The target, a cochaperone protein (variant 2) from Salvia divinorum: MASSDLERKAKEAFIDDHFELAVDLYTEAIALSPTAAELFADRAQANIKLRSFTGVYWLGPAVVNKAVADANKAIELDHSMSKAYLRKGQGRRTPTQMTHRKSRE

The starting design, a 71-residue minibinder: SEPKKNMKEVLELIMKYVEELKENPEISEKSRRLAKRVIMILLEEAEIQIYQLGLEEFLEIVEEIKKEASQ

The site was mostly helical. The target's A41, A44, I48, V64, A67, V68, A71 and I75 formed a nonpolar surface, with acidic E38, D42 and D78 toward one end, and K49, R51 and the Y57–G60 loop toward the other. The binder covered it with helices 1 and 2 and their connecting loop. All structures and binding outcomes here were computed, not measured.

## Mutant 1

The first mutant was L13R+K30M, and it diminished predicted binding. Binder L13 had rested on target P61, while binder K30 had hydrogen-bonded to the backbone of target T35. Methionine cannot donate that bond, but without a reliable pose neither change could be singled out.

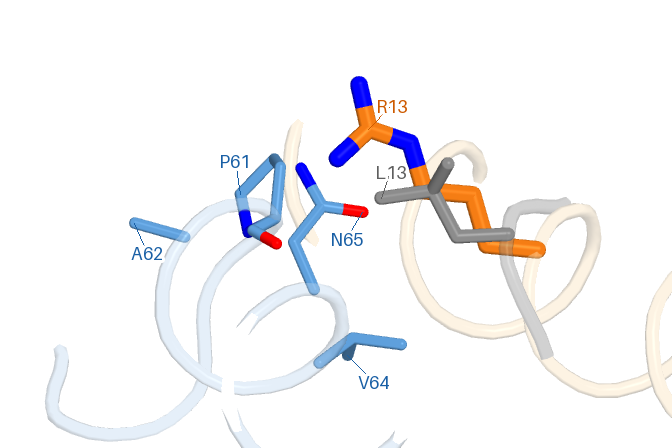
L13R near target P61, V64 and N65, with the old side chain gray, the new one orange and target residues blue. The close-ups each come from a single predicted structure, whose polar contacts are dashed; the description keeps to bonds found in a majority of the models.

## Mutant 2

Modelled binding after E26T+I27W+S31M+E45L moved downward from the parent. Binder I27 and S31 had leaned on target I75, with the serine also bonding to target D78, and binder E45 had lain against target I48. The mutant could not be placed convincingly, so its contacts were unknown.

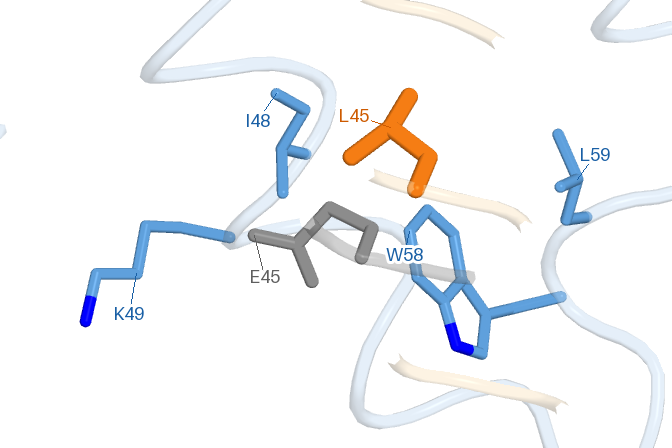
E45L beside target I48, K49, W58 and L59.

## Mutant 3

E2M+Q49D was predicted to strongly disfavor complex formation. Binder E2 had no lasting contact, and binder Q49 only grazed target Y57, W58 and L59. Such light contacts did not explain the drop, and no dependable pose emerged.

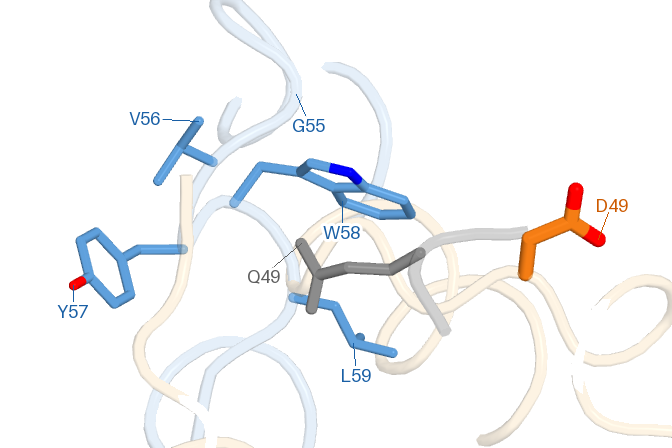
Q49D laid onto the parent's pose, near target Y57, W58 and L59.

## Mutant 4

Next came L13K+A46V, which left predicted binding about the same. Binder K13 retained the contact with target P61 and added a hydrogen bond to target N65, while binder V46, like the alanine, only brushed the target loop. Lysine's long carbon chain may have stood in for leucine. The starting design remained the parent.

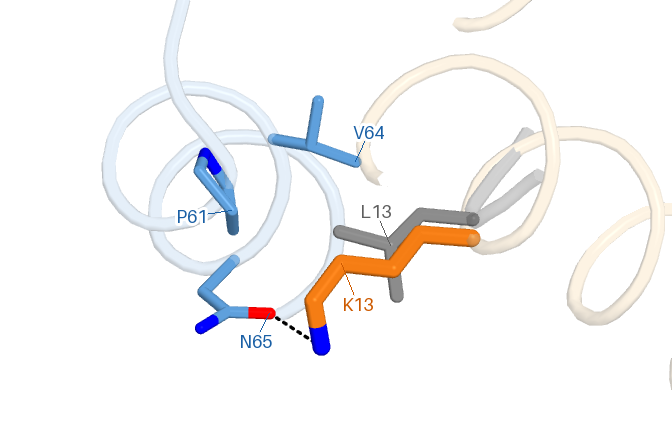
L13K with target P61, V64 and N65.

## Mutant 5

With S28T+K30N, modelled binding moved sharply upward. In the binder's loop, T28 kept the serine's hydrogen bond to target D78. Early in helix 2, N30 traded the lysine's bond to the target T35 backbone for a hydrogen bond and packing with target D78. Elsewhere, salt bridges appeared from binder R33 to target E38 and from binder E45 to target R51.

Surrounding the aspartate with short, neutral donors plausibly anchored this end, though neither change was tested alone. This became the parent.

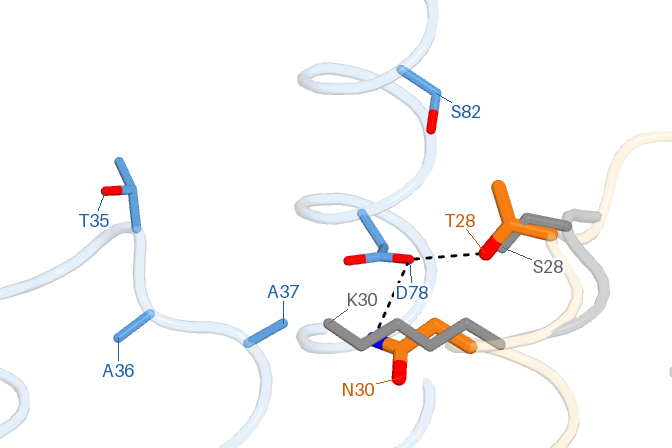
K30N and S28T near target T35, A37 and D78.

## Mutant 6

Y17F+E23N+R37K+Q49D likely favored complex formation, according to the model. On helix 1, F17 gave up tyrosine's hydrogen bond to target N72 but extended its packing to target I75. On helix 2, D49 added a salt bridge to target R51 while still bonding to the target L59 backbone. Binder K37 preserved the bridges to target E38 and D42, and position 23 stayed off the interface.

All four changes were carried forward. Q49D had also been in mutant 3, so the accompanying sequence evidently mattered.

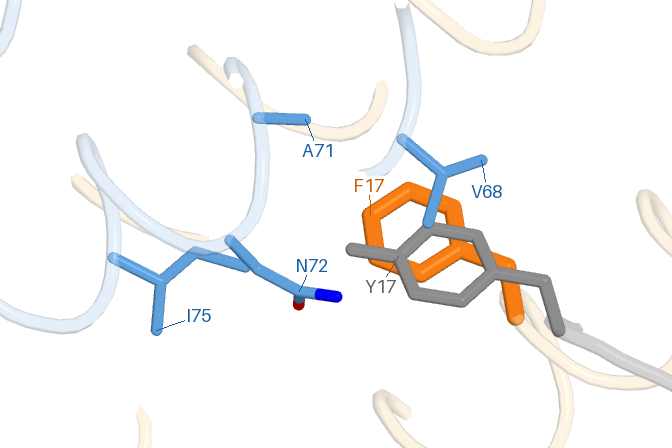
Y17F against target V68, A71, N72 and I75.

## Mutant 7

The combination L13M+F17A+E26F+D49M greatly diminished predicted binding. Alanine removed the ring that had covered target V68, A71 and I75. The changes at 26 and 49 removed carboxylates that had engaged target H79 and R51. Any of these losses could have mattered, and there was no trustworthy pose to inspect.

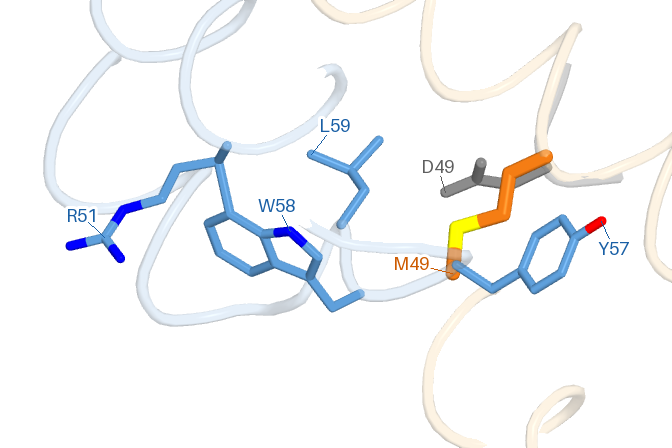
D49M beside target R51, W58 and L59.

## Mutant 8

Relative to the parent, E26R+N30S moved computed binding downward. Binder R26 still lay against target H79, now hydrogen-bonding through its own backbone. Binder S30 kept a bond to target D78 but lost asparagine's packing there, suggesting that fit might matter as well as having a donor.

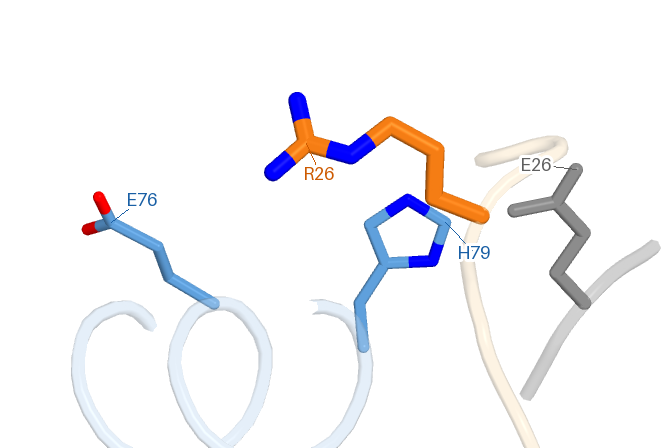
E26R near target E76 and H79.

## Mutant 9

S31E+D49E was expected to disfavor the complex heavily. Binder S31 had donated a hydrogen bond to target D78, whereas glutamate put a like charge beside it, and binder T28 lost its bond there too. Binder E49 still reached the target loop but no longer bridged to target R51. New bonds from binder E31 to target H79 apparently could not compensate.

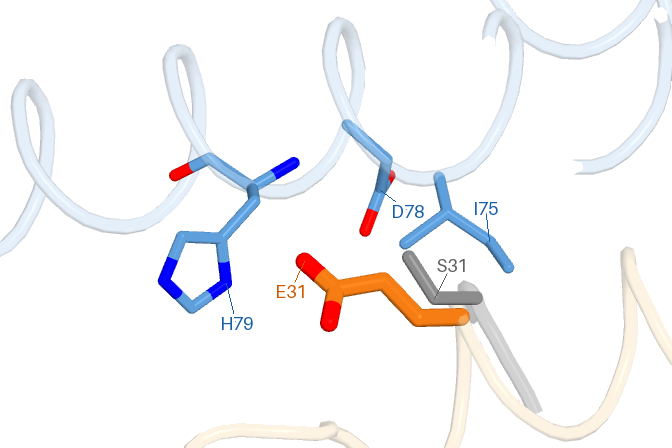
S31E among target I75, D78 and H79.

## Mutant 10

When R33N+K37Y was examined, predicted binding was much reduced. On helix 2, R33 had paired with target E38, and binder K37 with target E38 and D42. The model settled on no clear arrangement, but stripping positive charge from opposite an acidic patch was a plausible cause.

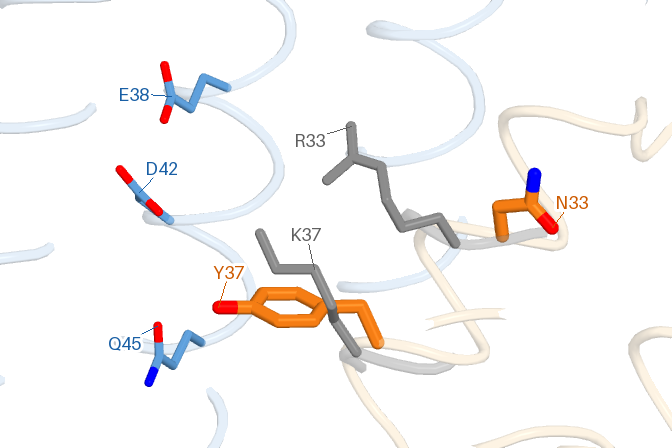
K37Y and R33N opposite target E38, D42 and Q45.

## Mutant 11

Modelled binding fell steeply after R33N+L42F+D49V+Q52M. The charges that had paired with target E38 and R51 were gone, and a larger ring replaced binder L42, which had nestled among target I48, L59 and V64. With the pose uncertain, lost charge pairing could not be separated from possible crowding.

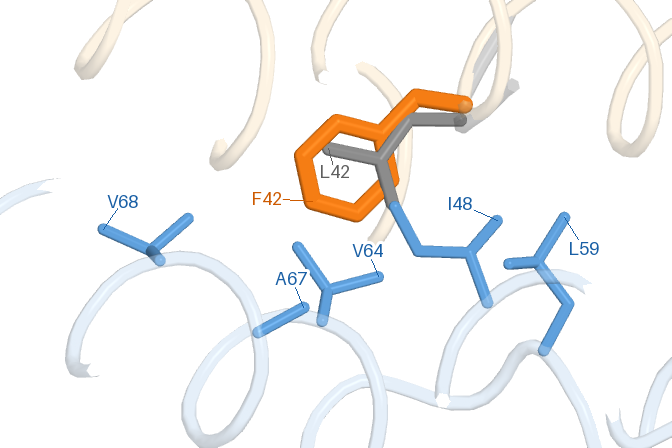
L42F among target I48, L59, V64 and A67.

## Mutant 12

K37R+D49N was predicted to disfavor complex formation. Binder R37 made the same contacts as lysine. Binder N49 held on to the target L59 backbone but lacked the salt bridge to target R51. Since asparagine resembles aspartate in shape, this hinted that the charge was useful, although the change was not isolated.

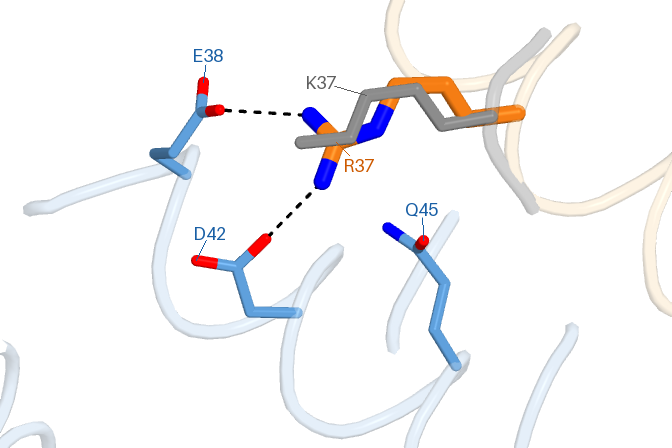
K37R facing target E38, D42 and Q45.

## Mutant 13

Here the mutant was I41A+E57Q, and predicted binding was enhanced. On helix 2, I41 had touched target Q45 and I48, whereas alanine touched only the latter. Binder E44 gained a salt bridge to target K49, and binder P3 met target W58. Position 57, on helix 3, had no persistent target contact either way.

The smaller side chain may have let helix 2 settle better, but E57Q could have contributed indirectly. This became the parent.

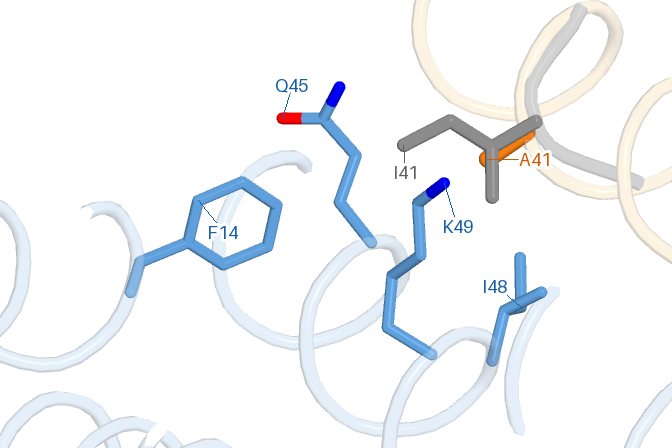
I41A near target Q45, I48 and K49.

## Mutant 14

After K37R+V38W+L42I+E45Q, computed binding dropped far below the parent's. Binder V38 had sat on target A41, A44, A67 and A71, and tryptophan shifted off target A41 toward V68, perhaps being too bulky for that close approach. Binder Q45 also lost the bridges to target K49 and R51, and binder R37 the one to target E38.

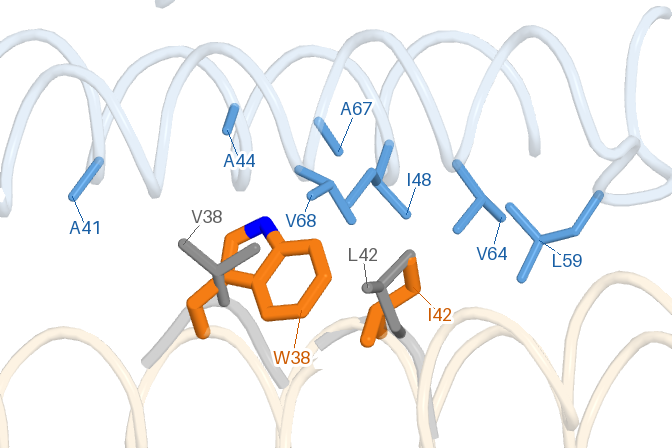
V38W and L42I against target A41, A44, I48, V64 and A67.

## Mutant 15

F17Y+N30K, which restored two starting residues, likely disfavored the modelled complex. Binder Y17 regained its hydrogen bond to target N72 but left target I75. Binder K30 stopped bonding to target D78 and paired with target E38, which lost its bridge to binder K37. The lysines may simply have competed for a partner.

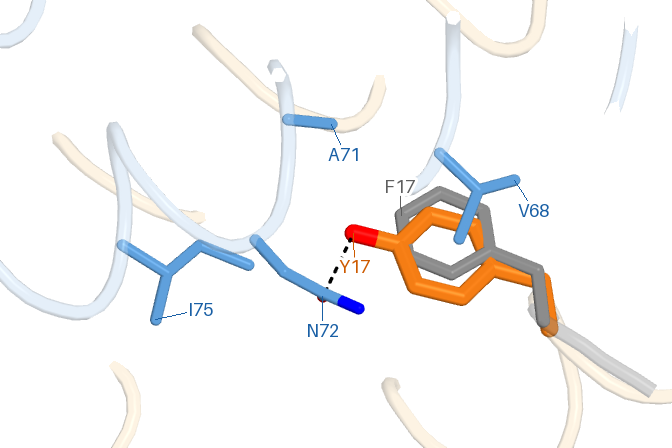
F17Y beside target V68, A71, N72 and I75.

## Mutant 16

Testing F17K+E26P+R33E+E44K gave much weaker predicted binding. Binder K17 bonded to target N72 but, of the ring's packing partners, kept only target V68. The charge reversals at 33 and 44 erased the bridges to target E38 and K49. Poorer nonpolar coverage and mismatched charges could both have contributed.

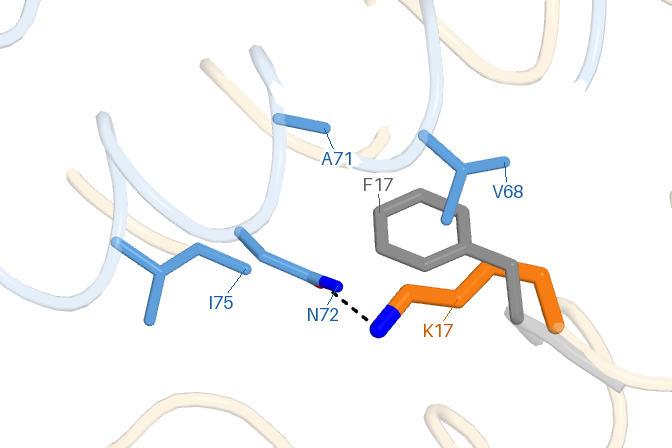
F17K near target V68, A71, N72 and I75.

## Mutant 17

Per the model, E9Q+L34V sent binding sharply downward. Binder Q9 rested on target P61 just as glutamate had. On helix 2, L34 had spanned target A37, E38 and A41, but valine reached only the last. That shorter reach was the likelier explanation, though the lost charge at 9 was not ruled out.

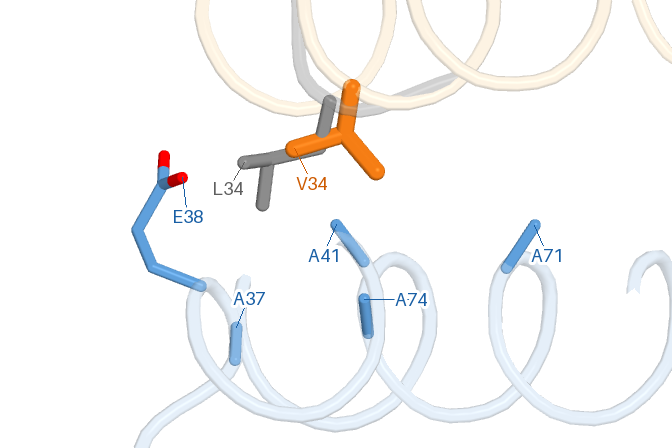
L34V with target A37, E38 and A41.

## Mutant 18

E26G+L34K was predicted to work strongly against complex formation. Binder K34 kept leucine's packing and added salt bridges to target E38 and D78, yet binder T28 and N30 lost their bonds to that aspartate. Binder G26 scarcely reached target H79. The new bridges seemingly displaced a more useful network, and glycine may have loosened the loop.

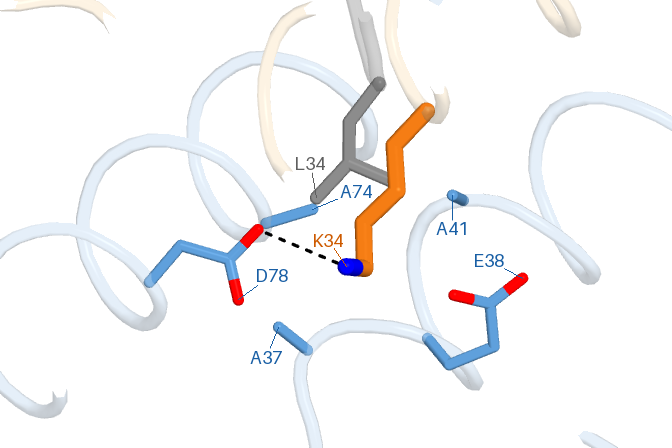
L34K among target A37, E38, A41 and D78.

## Mutant 19

F17Y+A41M+E45Y+D49S was examined and greatly reduced predicted binding. It removed the helix 2 acids that had paired with target K49 and R51, and put bulk back beside target I48. No credible pose was found, so the cause stayed unresolved.

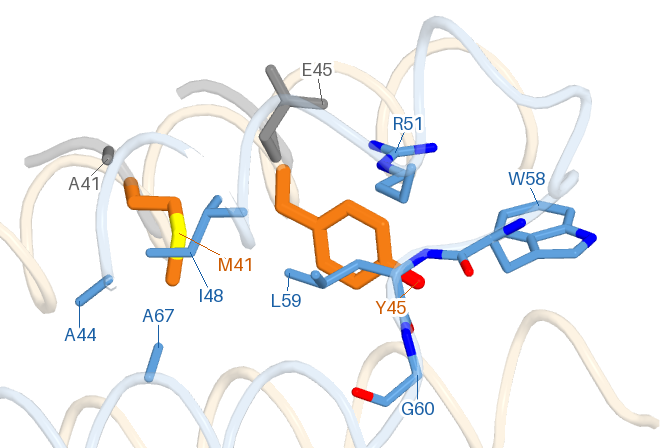
E45Y and A41M laid onto the parent's pose, near target I48, R51 and L59.

## The best design and its lessons

Mutant 13 was the best overall, with far better predicted binding than the start and a confidently modelled interface. It carried Y17F+E23N+S28T+K30N+R37K+I41A+Q49D+E57Q.

Its sequence: SEPKKNMKEVLELIMKFVEELKNNPEITENSRRLAKKVIMALLEEAEIDIYQLGLEQFLEIVEEIKKEASQ

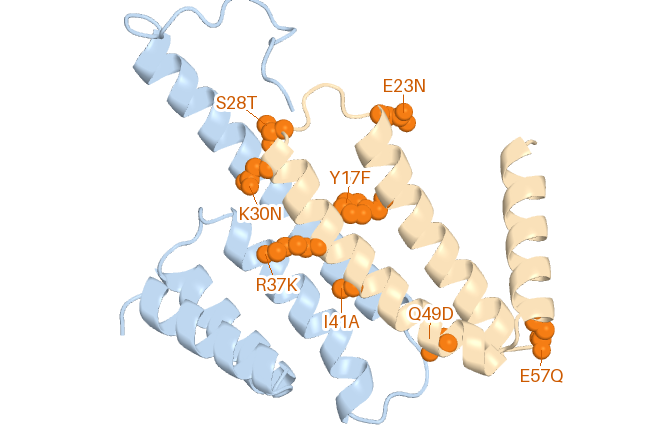
The whole final complex, with the target pale blue, the binder pale orange and side chains that differ from the start as orange spheres.

Because changes always came in groups, preferences at single positions were inferences. Over the target's nonpolar center, the predictions favored closely fitting hydrophobic binder residues: V10, L13 and an aromatic F17 on helix 1, with L34, a compact V38, a small A41 and L42 on helix 2.

Around the edges they favored matched polar chemistry. Neutral donors at binder T28, N30 and S31 surrounded target D78. Basic binder R33 and K37 faced the target's E38 and D42 patch, while acidic binder E44, E45 and D49 faced target K49 and R51. Binder Q52 and L53 covered target W58.

The predictions argued against losing the ring at binder position 17, placing an acid at 31, shortening or charging 34, adding bulk at 38, 41 or 42, and neutralizing or reversing the paired charges. They also gave no reward to mutants that gained new polar contacts while breaking up the network around target D78.